Client: The target is the UmuC domain of DNA polymerase IV from Actinobacillus pleuropneumoniae serotype 5b.

Target sequence: IIHIDMDCFYAAIEMRENPALIGKPVAVGGSVEGRGVLTTCNYEARKFGLHSAMPTAQALKRCPNLILVPVNMPLYKAVSEQIHQIFRRYTDIVELLSLDEAYLDVTDCRQCSGSATWIAQEIRDAIWNELHLTASAGIAPLKFLAKIASDQNKPNGQFVISPENMTAFIYDLPLKKIPRVG

Starting minibinder: QPLFYEFIEDEEDQRRLIRLLARLQYVLEEARALRAAGEAGSARRRRNRAEIRRLRRQISELLDRAEARYYRRHQ

A model of the two together, with the target as the first chain:
């Protein structure tokens, strides 16, 4: 199982479209006047304690220099579809969790000598080369482990929990890391 | 901060999880070996795939029950 998670998806797309935003704190979300919230923010903005679902008014108090970009869903959906076409080069067994997140079952994929780690690297490379966006990946025997693994080397990285190592990994795993618990 | 095994408070459930994970490791290694031997479409591979699905379901169900028990006790 591979878990793919796009890095700061909406914000990354907006920075791709407007390179002047690179290096600045950026968030995508609704306006203060509309009583909006952030949908996503880049890593520069996260340094100020900003996160998704935060009220936009509160975000501007914490980060007065924050660049707020309105949501452009047609653009994000179009980019997400391009990413899904890349996934389908490797497997038809795709579970789409959101525009920016999916599980891929590559158990039967013969590409890359059947290496899920290599397949994940090729997918991330294709996303970068073709779309100029970065993604993080987790590779594991179980979906929940793959999702946890994708957070280990974020952003723009991947992490493997091999079948040989998964029991030891689970034994030391903090409860808060499990997607359903917290 | 609680660790994952503390979430599964029942020792029999902990032992069962360990057995299921060990079995899953074995059948995943078997899947790799069968593919390397050119048996991707064989009856052995079909049985192997079915066992992988069963193990993943059993692990998911065990974790769901443990989560429900944990939240009932810790409100």
């Amino acid at each position: 199982i591979i878990h793919i998670d796009m890095d700061c998806f909406y914000a990354a797309i907006e920075m791709r479209e407007n390179p002047a935003l690179i290096g600045k704190p950026v968030a995508v979300g609704g306006s203060v006047e509309g009583r909006g919230v952030l949908t996503t923010c880049n890593y520069e903005a996260r340094k100020f304690g900003l996160h998704s679902a935060m009220p936009t008014a509160q975000a501007l108090k914490r980060c007065p220099n924050l660049i707020l970009v309105p949501v452009n869903m047609p653009l994000y959906k179009a980019v997400s579809e391009q990413i899904h076409q890349i996934f389908r080069r490797y497997t038809d067994i795709v579970e789409l969790l959101s525009l920016d997140e999916a599980y891929l079952d590559v158990t039967d994929c013969r590409q890359c000598s059947g290496s899920a780690t290599w397949i994940a690297q090729e997918i991330r490379d294709a996303i970068w080369n073709e779309l100029h966006l970065t993604a993080s990946a987790g590779i594991a025997p179980l979906k929940f482990l793959a999702k946890i693994a994708s957070d280990q080397n974020k952003p723009n990285g991947q992490f493997v929990i091999s079948p040989e190592n998964m029991t030891a990994f689970i034994y030391d795993l903090p409860l808060k890391k499990i997607p359903r618990v917290g | 901060q609680p660790l994952f095994y503390e979430f599964i408070e029942d020792e029999e459930d902990q032992r069962r999880l360990i057995r299921l994970l060990a079995r899953l490791q074995y059948v995943l290694e078997e899947a790799r070996a069968l593919r390397a031997a050119g048996e991707a479409g064989s009856a052995r591979r079909r049985r192997n795939r079915a066992e992988i699905r069963r193990l993943r379901r059993q692990i998911s169900e065990l974790l769901d029950r443990a989560e429900a028990r944990y939240y009932r006790r810790h409100q």

Consultant: All the structures and binding outcomes here are computed predictions, and none is a measurement.

Client: What happens with Q25T and R53W in the binder?

Consultant: The pair is predicted to be harmful. In the starting binder, Q25 on helix 2 rests against target P163 and E164, while R53 on helix 3 has no steady partner. The variant cannot be placed reliably on the target, so contacts cannot explain the loss.

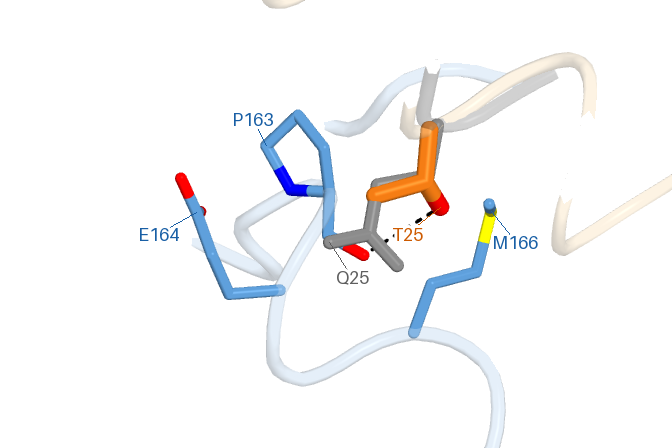
Q25T beside target P163, E164 and M166, with the old side chain gray, the new one orange and target residues blue. Only one of the repeated predictions is pictured each time, with dashes for its possible hydrogen bonds; the description keeps to bonds found in a majority of the models.

Client: And Q25M alone?

Consultant: It is inferior to the start by the score. Methionine removes the polar amide beside target P163 and E164, but the binding arrangement is again uncertain, leaving the cause open.

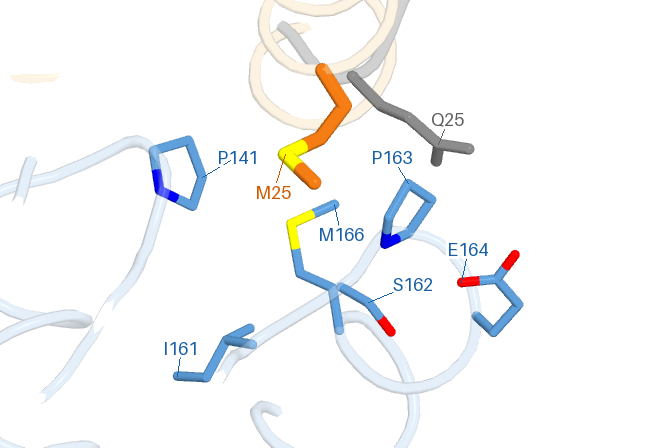
Q25M near target P141, P163, E164 and M166.

Client: What about L3T, R53W and A66S together?

Consultant: They are predicted to be slightly harmful, so the start stays. Binder L3, in the opening loop, only grazes target residues D172 to L175, and the other two positions have no steady contact. With no dependable placement, no single change can be blamed.

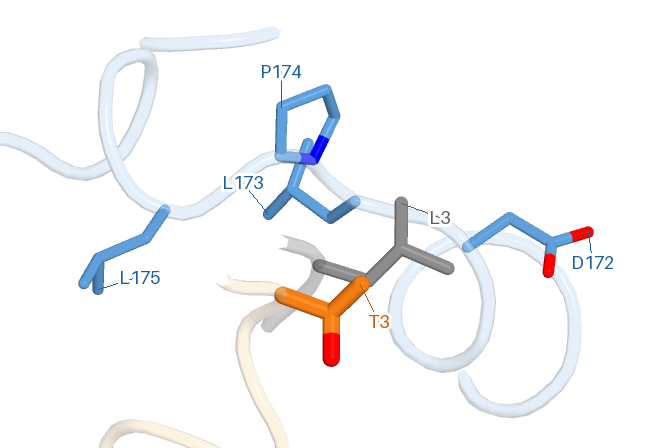
L3T alongside target D172, L173, P174 and L175.

Client: How do F4L, Y5M and R49I fare?

Consultant: This variant is far superior by the score and becomes the best design so far. On binder helix 1, L4 keeps the backbone hydrogen bond to target L173 and the packing on I178, while trading target I170 for F144. Binder M5 lies against target Y171, as the tyrosine did.

On helix 3, I49 gives up a salt bridge to target D108 and packs against both T107 and D108. Binder I18 and I52 gain contacts with target Y171 and T107 respectively, although binder R45 loses its own bridge to D108 and binder Y70 leaves target L175. Better-fitting nonpolar surfaces may outweigh the lost charge pairs, but the three changes share the credit.

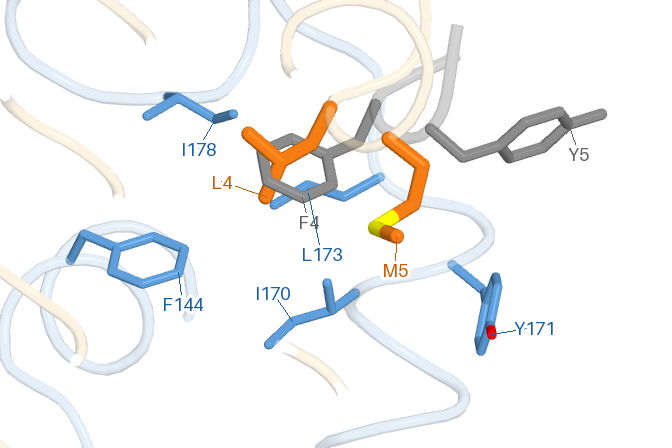
F4L and Y5M among target F144, I170, Y171, L173 and I178.

Client: What does E29H do?

Consultant: It is predicted to be harmless, with no gain, and is not kept. Binder E29 sits near the similarly negative target E164. Histidine removes that pairing but finds no steady partner, and binder R46 now approaches the similarly positive target R110.

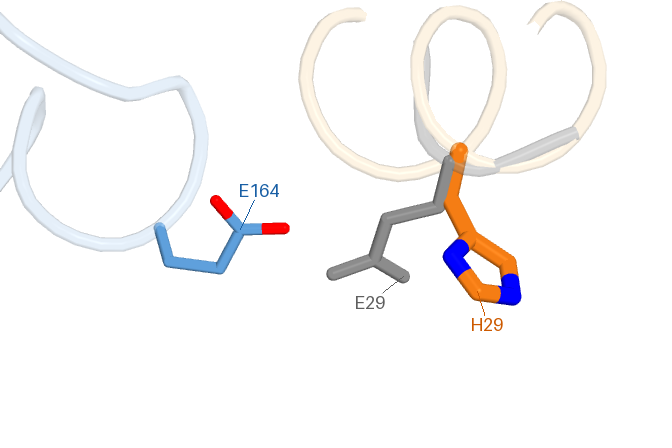
E29H near target E164.

Client: And R53H?

Consultant: The variant is level by the score, so R53 stays. In the best design so far, this arginine forms a salt bridge with target D105, whereas histidine only brushes D105 and T107. That bridge appears dispensable.

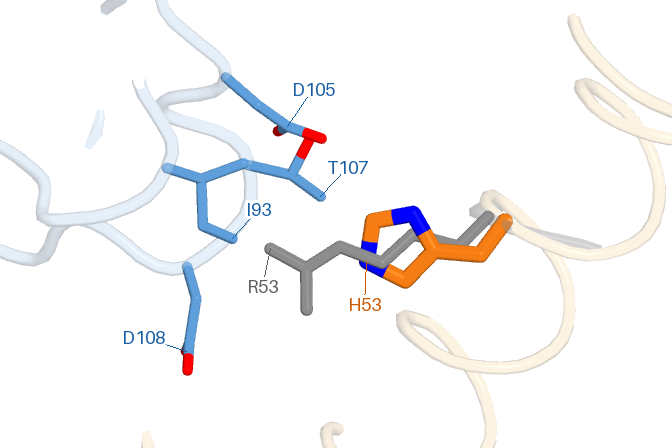
R53H with target I93, D105, T107 and D108.

Client: What comes of F7M with I18L?

Consultant: The pair is predicted to be helpful, and both are carried forward. On helix 1, M7 keeps the contact with target L175 but loses V181. On helix 2, L18 leaves target Y171 and merely skims T167. Binder Y70 regains target L175, perhaps because flexible methionine leaves it room, though neither change is tested alone.

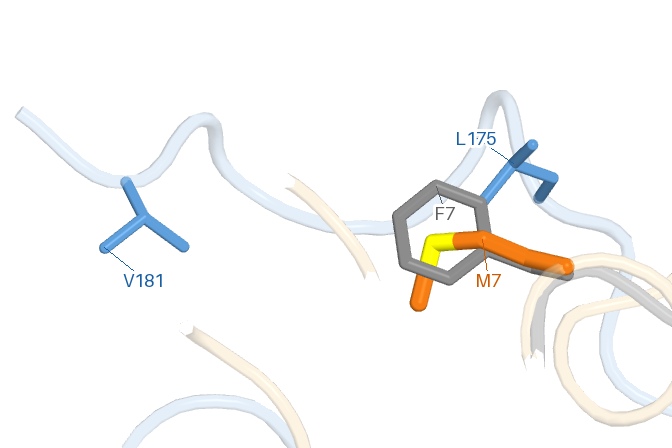
F7M beside target L175 and V181.

Client: How about L3T, Q25I and Y26A?

Consultant: Together they are neutral by the score and are not adopted. Binder T3 settles against target L173, I25 exchanges target E164 for M166 while keeping P163, and binder position 26 has no steady contact either way. Binder E67 and Y71 gain hydrogen bonds to the target backbone, without evident benefit.

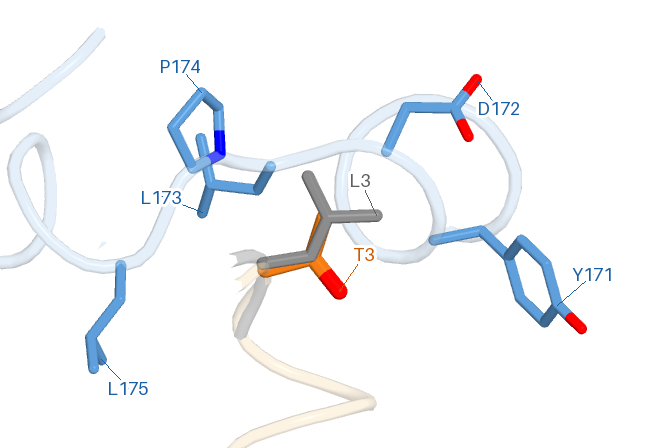
L3T along target residues Y171 to L175.

Client: What about P2K and R56T?

Consultant: That variant is inferior by the score. Binder K2 preserves proline's packing and backbone hydrogen bond with target L175. On helix 3, R56 packs against target I1 and L142, pairs with D105, and hydrogen bonds to T107 and the P141 backbone. Short threonine retains only L142. That loss is the likelier cause, though the changes are not separated.

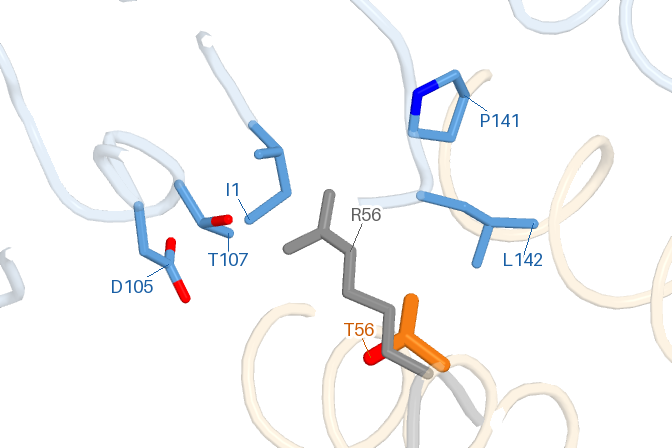
R56T among target I1, D105, T107, P141 and L142.

Client: And L63W?

Consultant: It is predicted to be harmful. Either side chain on helix 3 touches target F144, but with tryptophan, binder L4 loses F144, binder R56 loses target L142, and binder R32 loses its salt bridge to target E164. The bulky ring may disturb the surrounding fit.

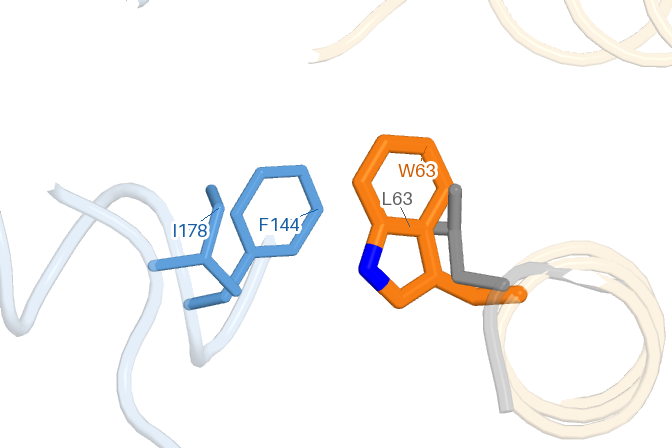
L63W beside target F144 and I178.

Client: What does Q25I do by itself?

Consultant: By the score it ties with the best design so far, so Q25 remains. Isoleucine keeps target P163 and swaps E164 for M166. Although nonpolar packing suits methionine, and binder D64 gains a salt bridge to target R180, no advantage follows.

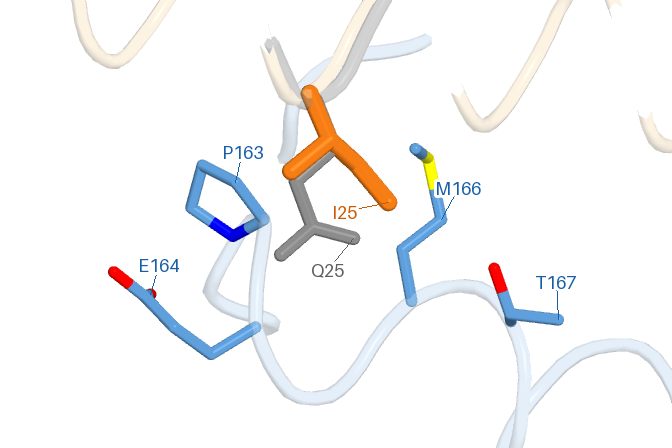
Q25I with target P163, E164, M166 and T167.

Client: How does Y70V fare?

Consultant: It comes out inferior by the score. Binder Y70, late in helix 3, lies against target L175, while valine makes no steady contact. It is probably too short to reach that hydrophobic surface.

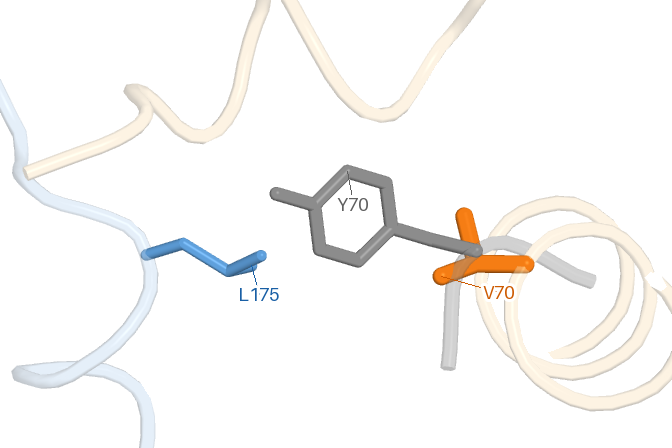
Y70V near target L175.

Client: And R53Y?

Consultant: This change is predicted to be slightly helpful and joins the best design so far. Tyrosine replaces the salt bridge to target D105 with a hydrogen bond and packing, while binder R56 also loses its bridge to D105. A ring bearing a hydroxyl may suit this spot a little better than a charge.

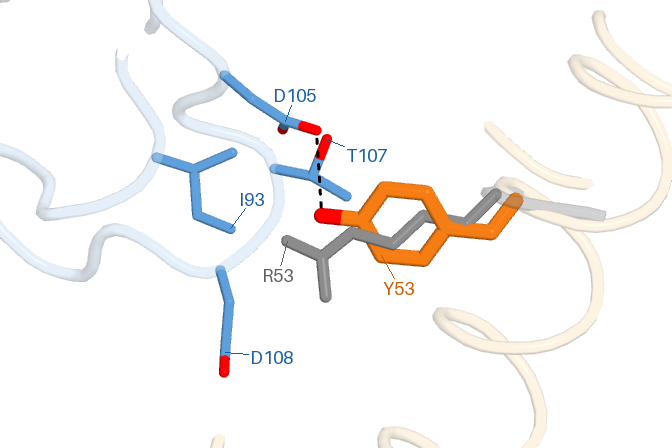
R53Y with target I93, D105, T107 and D108.

Client: What about L3T alone?

Consultant: It is predicted to be harmless, but brings no gain and is left out. Both side chains only graze target residues Y171 to L175, suggesting that this side chain contributes little.

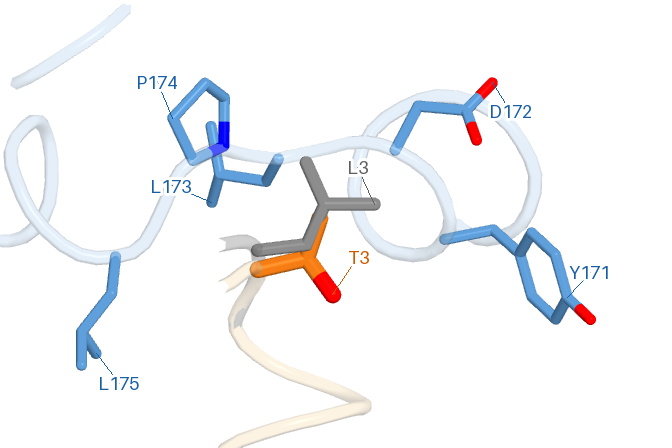
L3T beside target residues Y171 to L175.

Client: What happens with R56Y?

Consultant: The variant is far inferior by the score. Tyrosine keeps the packing on target I1 and L142 and the hydrogen bond to T107, but loses the bond to the P141 backbone. Threonine lacks that bond too, which suggests that arginine's long reach and hydrogen bond donors matter here. A rigid ring may also fit poorly.

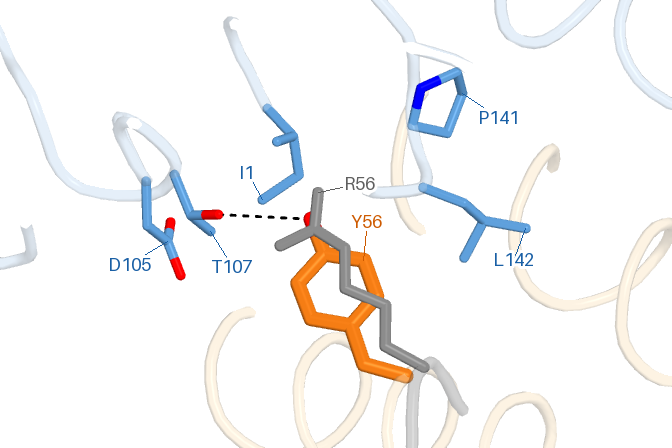
R56Y among target I1, D105, T107, P141 and L142.

Client: And Q25I, now that the binder has Y53?

Consultant: It is again neutral by the score and is not kept. Isoleucine makes the same trade of target E164 for M166, and a new contact between binder L18 and target Y171 brings no net gain.

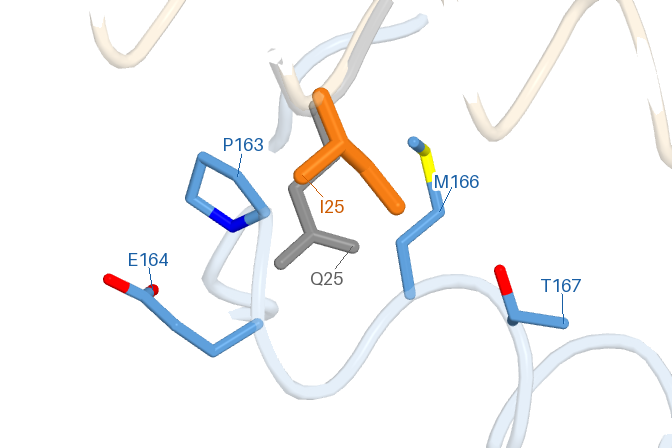
Q25I near target P163, E164, M166 and T167.

Client: Which design is best overall?

Consultant: The one carrying F4L, Y5M, F7M, I18L, R49I and R53Y. It is far superior to the start by the score, and its interface is confidently predicted.

Its sequence: QPLLMEMIEDEEDQRRLLRLLARLQYVLEEARALRAAGEAGSARRRRNIAEIYRLRRQISELLDRAEARYYRRHQ

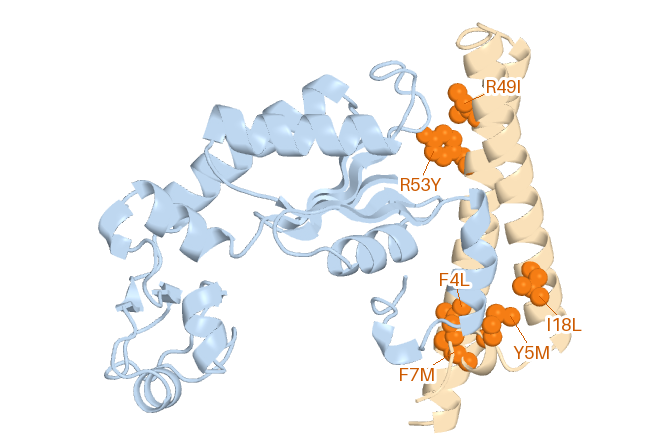
The final complex, with the target pale blue, the binder pale orange and side chains that differ from the start as orange spheres.

Client: What does this target want from a binder?

Consultant: The predictions favor nonpolar side chains of moderate size: binder L4, M5 and M7 against target I178, Y171 and L175, and binder I49 against target T107 and D108. These arrive in groups, so their individual worth is unknown. Binder positions 2 and 4 add backbone hydrogen bonds to target L175 and L173. Binder L21, L24, L28 and I59, never varied, cover the patch around target L142, P163 and M166.

On helix 3, the predictions favor arginine at 56 reaching the target P141 backbone, leucine at 63 on target F144, tyrosine at 70 on target L175 and, slightly, tyrosine at 53 on target D105. They argue against replacing R56, enlarging L63 to tryptophan or shortening Y70 to valine. Binder position 25 tolerates isoleucine in later designs, but methionine is predicted to be harmful in the starting one. Several salt bridges appear expendable, and extra contacts alone do not ensure stronger predicted binding.